The target was an SH3b domain-containing protein from Rhodospirillales.

Target sequence: MPVPVPATPAEPTPAKPVEAEKPGKLPVPRFAALRFDEVNLRVGPGPRYPIDWVYKRRDLPVEIEREFDIWRLIRAPDGARGWVGAASLTGRRTFIVTGGEATMRREANDASAAVAILEPGVIGRIRSCAAAAEWCRVQAGDYRGYLKRSQFWGTKPGEAVTP

Starting nanobody, numbered sequentially rather than by an antibody scheme: QVQLVETGGGLVQPGGSLRLSCTASGFTKGYFFYTWYRQAPGKQRELVAVIWGNGGYTNYTDSVRGRFTISRDNTKNMVYLQMNSLKPEDTAVYYCNVNNNSSWGQGTQVTVSS

Predicted structure:
Amino acid sequence: MPVPVPATPAEPTPAKPVEAEKPGKLPVPRFAALRFDEVNLRVGPGPRYPIDWVYKRRDLPVEIEREFDIWRLIRAPDGARGWVGAASLTGRRTFIVTGGEATMRREANDASAAVAILEPGVIGRIRSCAAAAEWCRVQAGDYRGYLKRSQFWGTKPGEAVTP
Amino acid sequence: QVQLVETGGGLVQPGGSLRLSCTASGFTKGYFFYTWYRQAPGKQRELVAVIWGNGGYTNYTDSVRGRFTISRDNTKNMVYLQMNSLKPEDTAVYYCNVNNNSSWGQGTQVTVSS
Repeated sequence: MPVPVPATPAEPTPAKPVEAEKPGKLPVPRFAALRFDEVNLRVGPGPRYPIDWVYKRRDLPVEIEREFDIWRLIRAPDGARGWVGAASLTGRRTFIVTGGEATMRREANDASAAVAILEPGVIGRIRSCAAAAEWCRVQAGDYRGYLKRSQFWGTKPGEAVTP
Repeated sequence: QVQLVETGGGLVQPGGSLRLSCTASGFTKGYFFYTWYRQAPGKQRELVAVIWGNGGYTNYTDSVRGRFTISRDNTKNMVYLQMNSLKPEDTAVYYCNVNNNSSWGQGTQVTVSS
């Protein structure tokens, strides 16, 4: 799930007591993930625009940079950018290991025992990150533990990710 | 800080070939995302080709598909772009990147002219 918009000052409303606070628009930019094993990235926001890039990796983390109707401009971790339909994305928070092997640890410190060694390109789920924390709680396959933000892509710097 | 050095550019006739090379230094471990971009005069830099470190994915922008091939040498931390059937519209400065890094090398000039 994407980071929820903090409690909003910029709300409306008022009128009758029935007006429950409407959900705010989700922030942009924000992370999401590819929902399907094949997702087409188009040069523009619409089905008539040519497909430029095709990803074949479910759960690849991407950053939504703009929204237009049901279309989302996303940036992939390899640098490709393009428009996808919102239905091709999920708010599920994922990560991908970049650089060298990454060590998932039992506790959020370098002295803690390794739980798993993740090869570059491994995709997993981000369970939570405290704001500004160097380590996030993550899961890859059957393994759970802590992983340094510097070893993966899938959050903004210092971003809090709530469960 | 990654240091990127592109080589292999030059002047060629239409239909010719060139092989570009990119060396990335500044880390002792490998990278996962390897890319080539190009920038023609008066245009924005555009992504040309991508290869992922596990070899499971490559892709190309439409204008070069079937003519250009991106590849890597794992043992030397190098990435290459084999460019065949070159056309005048391929004239540009070519840049590599690794892991979508914000720093860029000087690039290598490719000029295709009749």

All structures and binding outcomes described here were predicted by computation, and none was measured.

The first candidate carried Y31P in the binder's CDR1, which was predicted to lower binding sharply. Y31 had only grazed target G99, and proline made no steady contact. Binder W52 also lost its packing against target Y55, while binder N59 gained a hydrogen bond to the backbone of target V54. Proline may have constrained the loop in a way that disturbed other contacts. The edit was dropped.

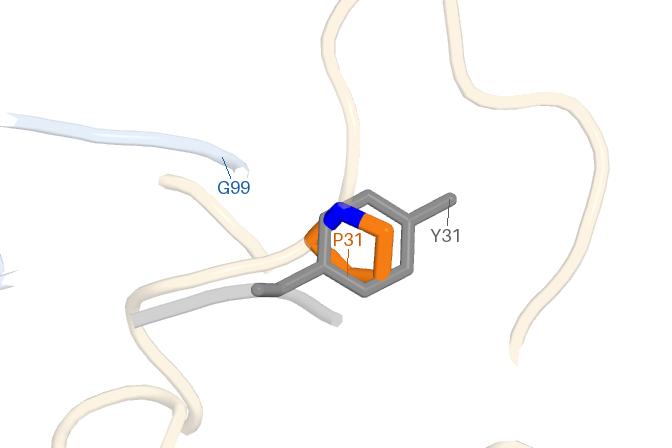
Y31P near target G99, with the old side chain in gray, the new one in orange and target residues in blue. These views use one predicted model apiece and draw its polar contacts as dashes; some don't hold up in repeat predictions, and the text doesn't count them.

The edit F32L, also in CDR1, rendered the binder less potent in the prediction than the working design. Phenylalanine had rested against target P120 and G121. Leucine kept both, reached target I96 and T98, and formed a backbone-to-backbone hydrogen bond with T98. These added contacts did not explain the decline, and the starting sequence remained the working design.

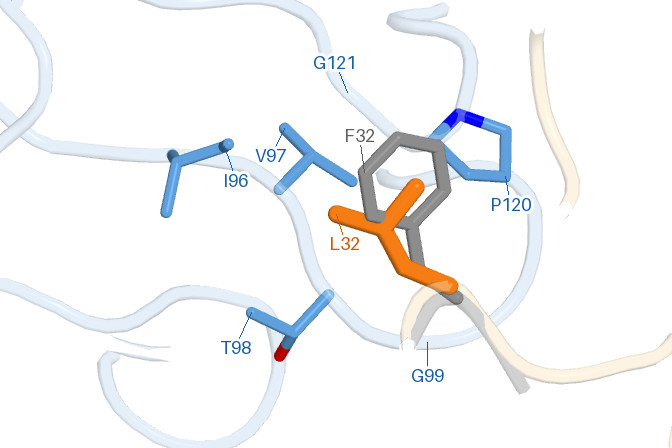
F32L beside target I96, T98, P120 and G121.

The predicted affinity conferred by G55D, in CDR2, exceeded that of the working design. Glycine had made no steady contact, whereas aspartate formed a salt bridge with target R57, a likely source of the gain. Nearby, binder Y57 moved its hydrogen bond from the backbone of target V54 to that of K56. Binder W52 traded target Y55 for I96, binder L47 gained target G79, and binder V50 lost target W53. G55D entered the working design.

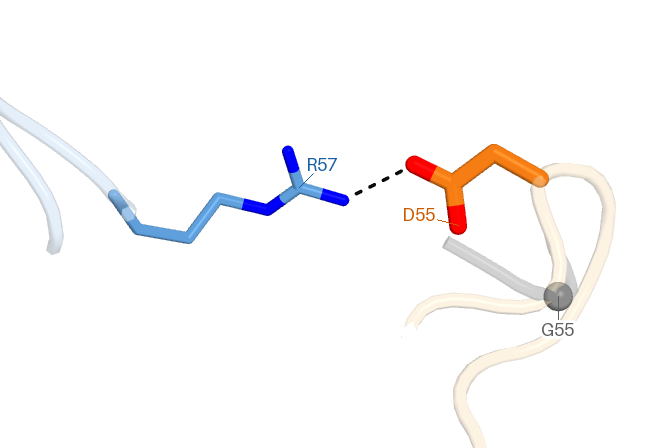
G55D beside target R57.

Here F33Y, in CDR1, greatly lowered predicted binding. Phenylalanine had packed against target P77, D78 and T98, but with tyrosine the binder could not be placed confidently on the target. The only addition was a hydroxyl, which suggested that the site lacked either room or a partner for a polar tip. F33 stayed.

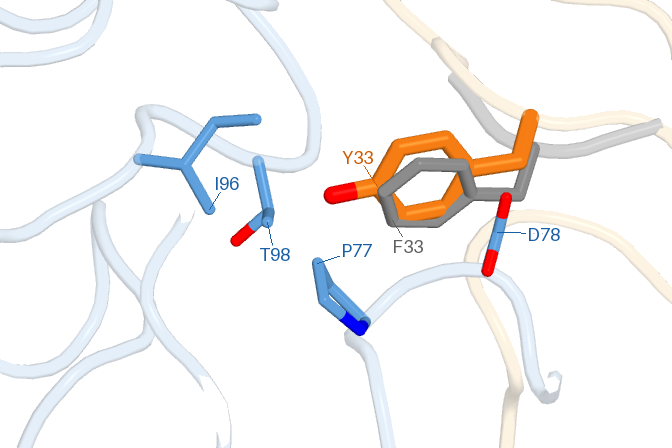
F33Y among target P77, D78, I96 and T98.

F32L, now made alongside D55, was predicted to render the binder more potent than the working design. In this background phenylalanine touched target T98, P120 and G121, and leucine added I96, plausibly a good partner for its branched, nonpolar end. Leucine had reached the same residues when it fared worse, so the contacts did not explain the reversal, and its value appeared to depend on the surrounding sequence. F32L was carried forward with G55D.

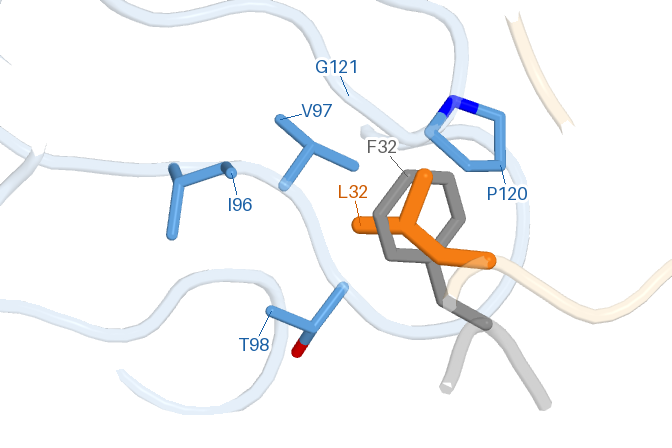
F32L with target I96, V97, T98, P120 and G121.

The modelled affinity conferred by F33D fell far below that of the working design. The ring's packing on target P77, D78 and T98 gave way to an uncertain binding arrangement. Aspartate offered little nonpolar surface and would have brought a negative charge close to target D78, either of which could have hurt. The candidate was set aside.

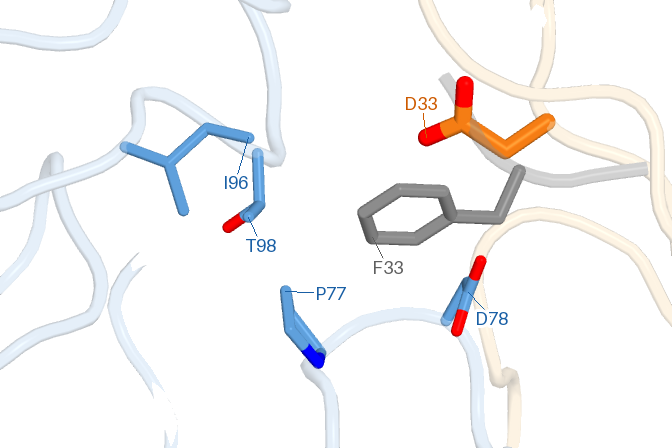
F33D laid onto the earlier design's pose, near target P77, D78, I96 and T98.

In CDR2, W52E was predicted to weaken binding severely. Tryptophan had packed against target R57, L60 and I96 and hydrogen-bonded to D78, while the glutamate candidate yielded no reliable complex. Although glutamate might have paired with R57, it lacked a broad ring and could not ordinarily donate a hydrogen bond to D78, which it would more likely repel. The edit was not kept.

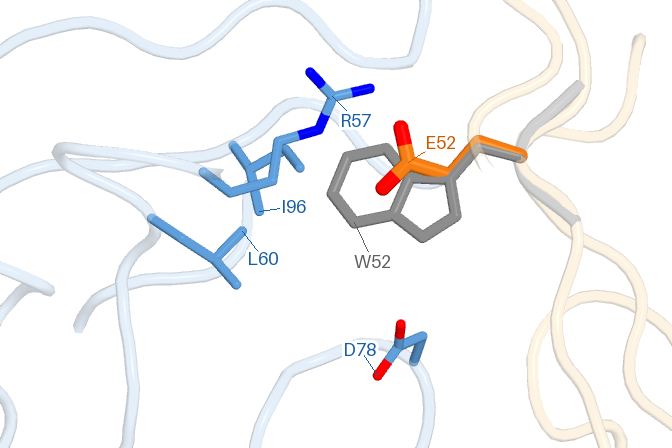
W52E laid onto the earlier design's pose, near target R57, L60, D78 and I96.

L32I left the binder about as potent as the working design in the prediction. Of leucine's partners, target I96, T98, P120 and G121, isoleucine retained only P120. Binder Y31 gained packing on target G99, and binder N99 lost its hydrogen bond to the backbone of target T98. The position seemed to tolerate either aliphatic shape, even with reduced contact. L32 remained.

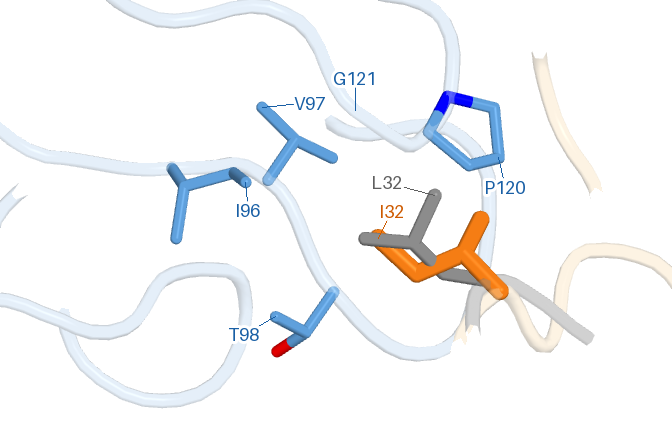
L32I beside target I96, T98, P120 and G121.

The computed affinity conferred by L32Y trailed that of the working design by a wide margin. Tyrosine gave up leucine's packing and merely brushed target G99. Binder V50 regained target W53, but hydrogen bonds were lost from binder D62 and R65 to target D52, and from binder N99 to target T98. Since phenylalanine had been accommodated here, the added hydroxyl was a likelier problem than the ring itself. The edit was discarded.

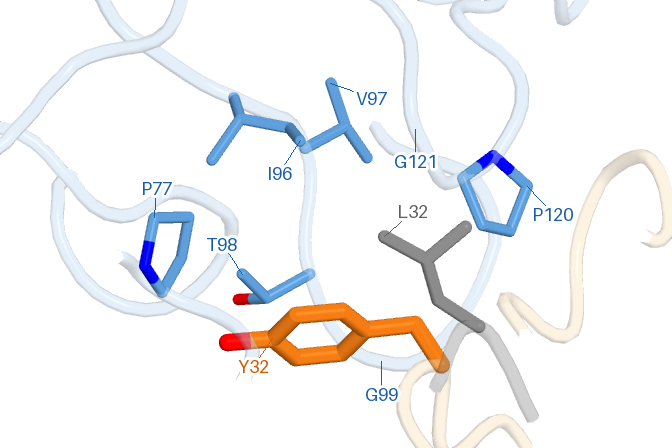
L32Y near target I96, T98, G99, P120 and G121.

Here D55W lowered predicted binding steeply. Tryptophan replaced the salt bridge to target R57 with packing on R57, I96 and I123, and binder N54 gained packing and a backbone hydrogen bond at target P120. However, binder F33 lost target T98, binder W52 lost target R57, and binder Y57 lost its bond to the backbone of target K56. The bulky ring probably displaced its neighbors, at a cost the new contacts could not repay. D55 stayed.

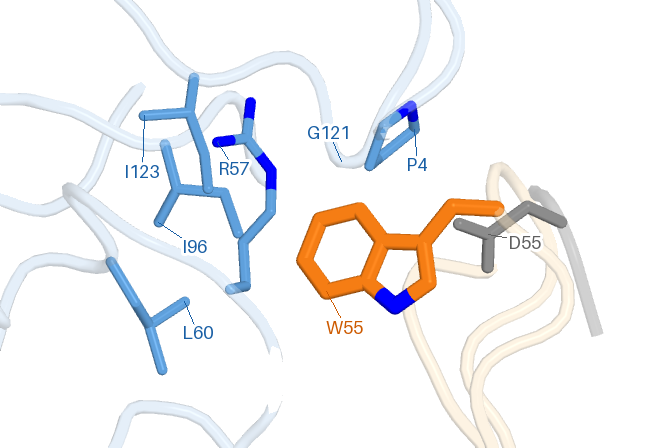
D55W among target R57, L60, I96, G121 and I123.

N100M, in CDR3, was expected to leave the binder roughly as potent as the working design. Asparagine had hydrogen-bonded to the backbone of target P77, whereas methionine lay against target D78 and G79. A polar contact had apparently been exchanged for packing of similar worth, and N100 was retained.

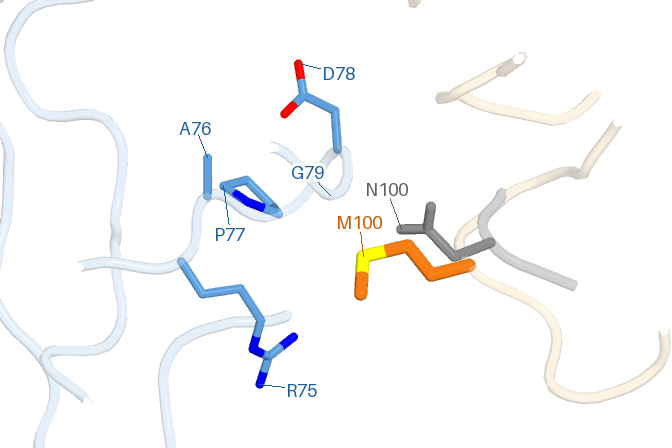
N100M beside target P77, D78 and G79.

The predicted affinity conferred by F33L was far below that of the working design. No dependable placement emerged to replace phenylalanine's contacts with target P77, D78 and T98. Leucine preserved nonpolar character, so that property alone seemed insufficient, and the ring's size and flat shape probably mattered too. The working design was unchanged.

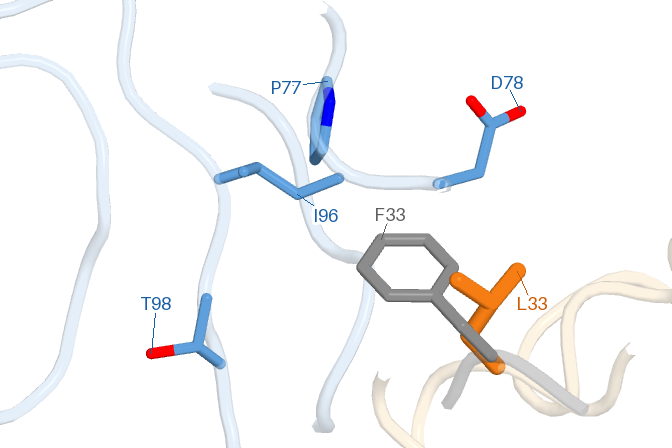
F33L among target P77, D78, I96 and T98.

The edit W52Y raised predicted binding. Like tryptophan, tyrosine packed against target R57 and hydrogen-bonded to D78. It gave up target L60 and I96 but added packing on D78, while binder N54 came to rest on target G121. Together with the glutamate result, this suggested that the site suited an aromatic ring bearing a hydrogen-bond donor, and that the smaller ring fitted better. W52Y joined G55D and F32L in the working design.

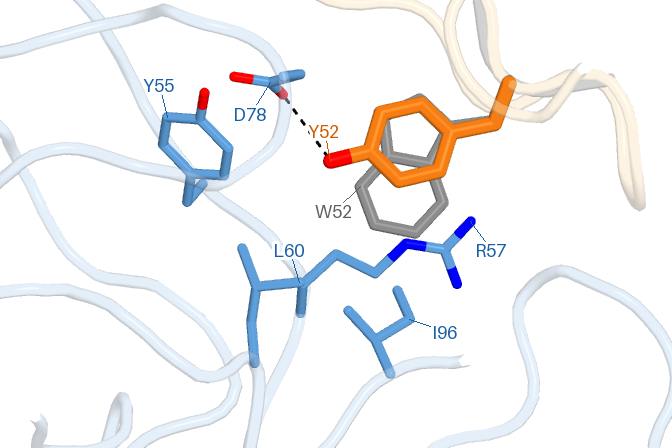
W52Y among target Y55, R57, L60, D78 and I96.

N59S, in CDR2, was predicted to render the binder much less potent than the working design. Asparagine had packed against target W53 and hydrogen-bonded to the backbone of V54, both in a strand. With serine, the modelled complex was unreliable. The shorter side chain may have been unable to reach the strand and make both contacts, and N59 was kept.

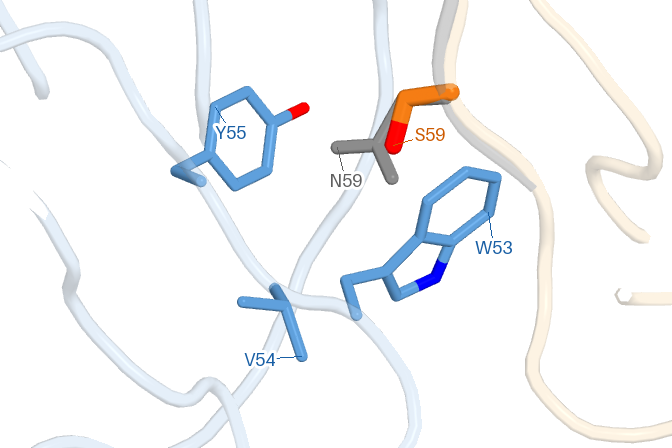
N59S laid onto the earlier design's pose, near target W53, V54 and Y55.

The expected affinity conferred by D55V lagged far behind that of the working design. Valine could not form aspartate's salt bridge with target R57, and no clear binding arrangement was found. Glycine had been tolerated without that bridge, so the lost charge was probably only part of the cause. Like tryptophan, valine may have added nonpolar bulk that this loop accommodated poorly. The edit was dropped.

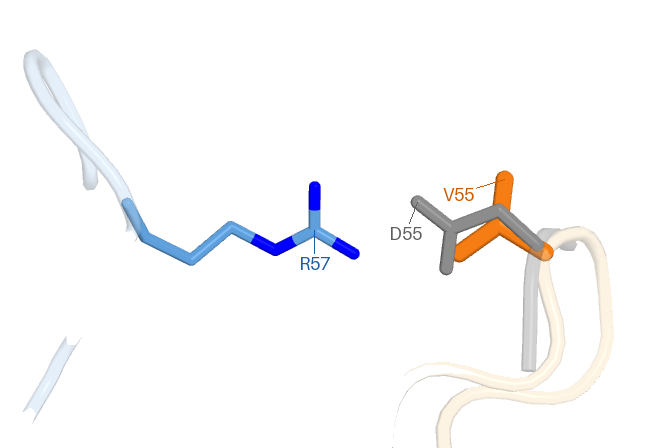
D55V laid onto the earlier design's pose, near target R57.

Here F33D, tried again with Y52 in place, sharply lowered predicted binding. Once more the complex became uncertain without the ring against target P77, D78 and T98. The change in CDR2 had not made a small, acidic residue acceptable, and F33 remained.

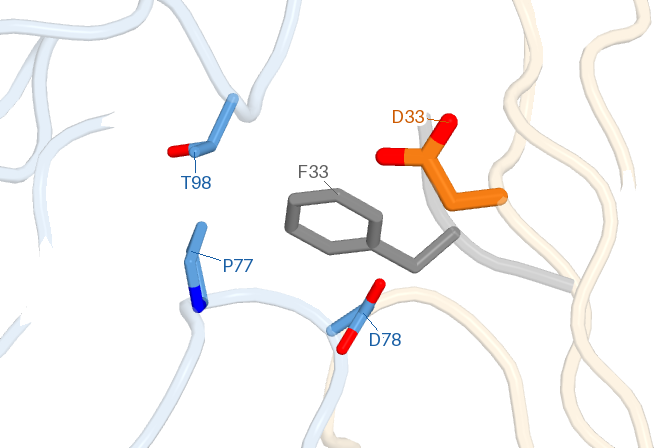
F33D laid onto the earlier design's pose, beside target P77, D78 and T98.

F33K was predicted to make the binder far less potent than the working design. Lysine could in principle have paired with target D78, yet no trustworthy complex replaced the one in which phenylalanine packed on P77, D78 and T98. With both charges faring badly, the site seemed to depend on a close nonpolar fit more than on charge pairing. The edit was not adopted.

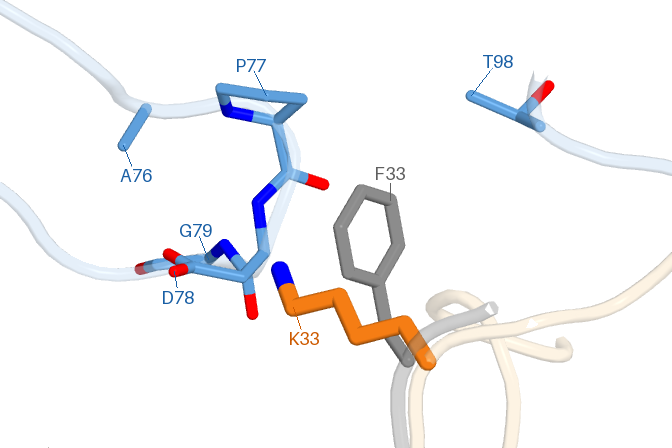
F33K laid onto the earlier design's pose, near target P77, D78, G79 and T98.

The best design overall combined F32L, W52Y and G55D. It had a confidently modelled interface and was predicted to bind far better than the starting nanobody.

Final sequence: QVQLVETGGGLVQPGGSLRLSCTASGFTKGYLFYTWYRQAPGKQRELVAVIYGNDGYTNYTDSVRGRFTISRDNTKNMVYLQMNSLKPEDTAVYYCNVNNNSSWGQGTQVTVSS

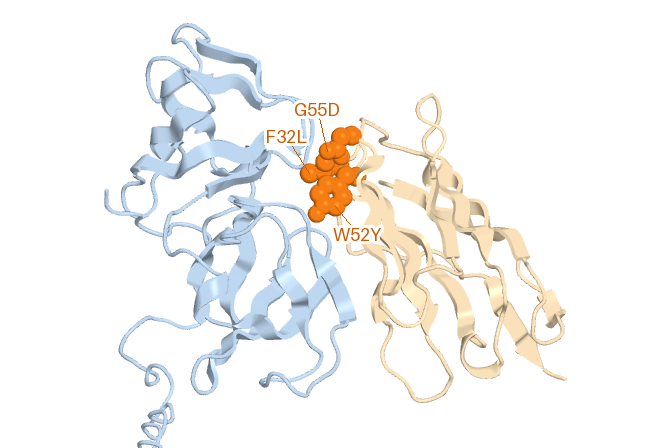
The whole final complex, with the target in pale blue, the binder in pale orange and the side chains that differ from the start as orange spheres.

In CDR1, the predictions favored phenylalanine at binder position 33, against target P77, D78 and T98, and an aliphatic residue at 32, where leucine met target I96, T98 and G121. Leucine's advantage appeared only once D55 was present. In CDR2, they favored tyrosine at 52 to pack on target R57 and bond to D78, aspartate at 55 to pair with R57, and asparagine at 59 to engage target W53 and the backbone of V54. Binder position 100 accepted either asparagine or methionine. The binder's framework also contributed, with L47 on target W53, G79 and A80, and T61, D62 and R65 bonding to target D52, though none of these was varied.

The predictions disfavored proline at binder position 31, tyrosine at 32, every replacement tried at 33, glutamate at 52, nonpolar bulk at 55 and shortening to serine at 59. Overall, they favored side chains whose shape and polarity matched the local surface, and extra contacts alone were no assurance of a gain.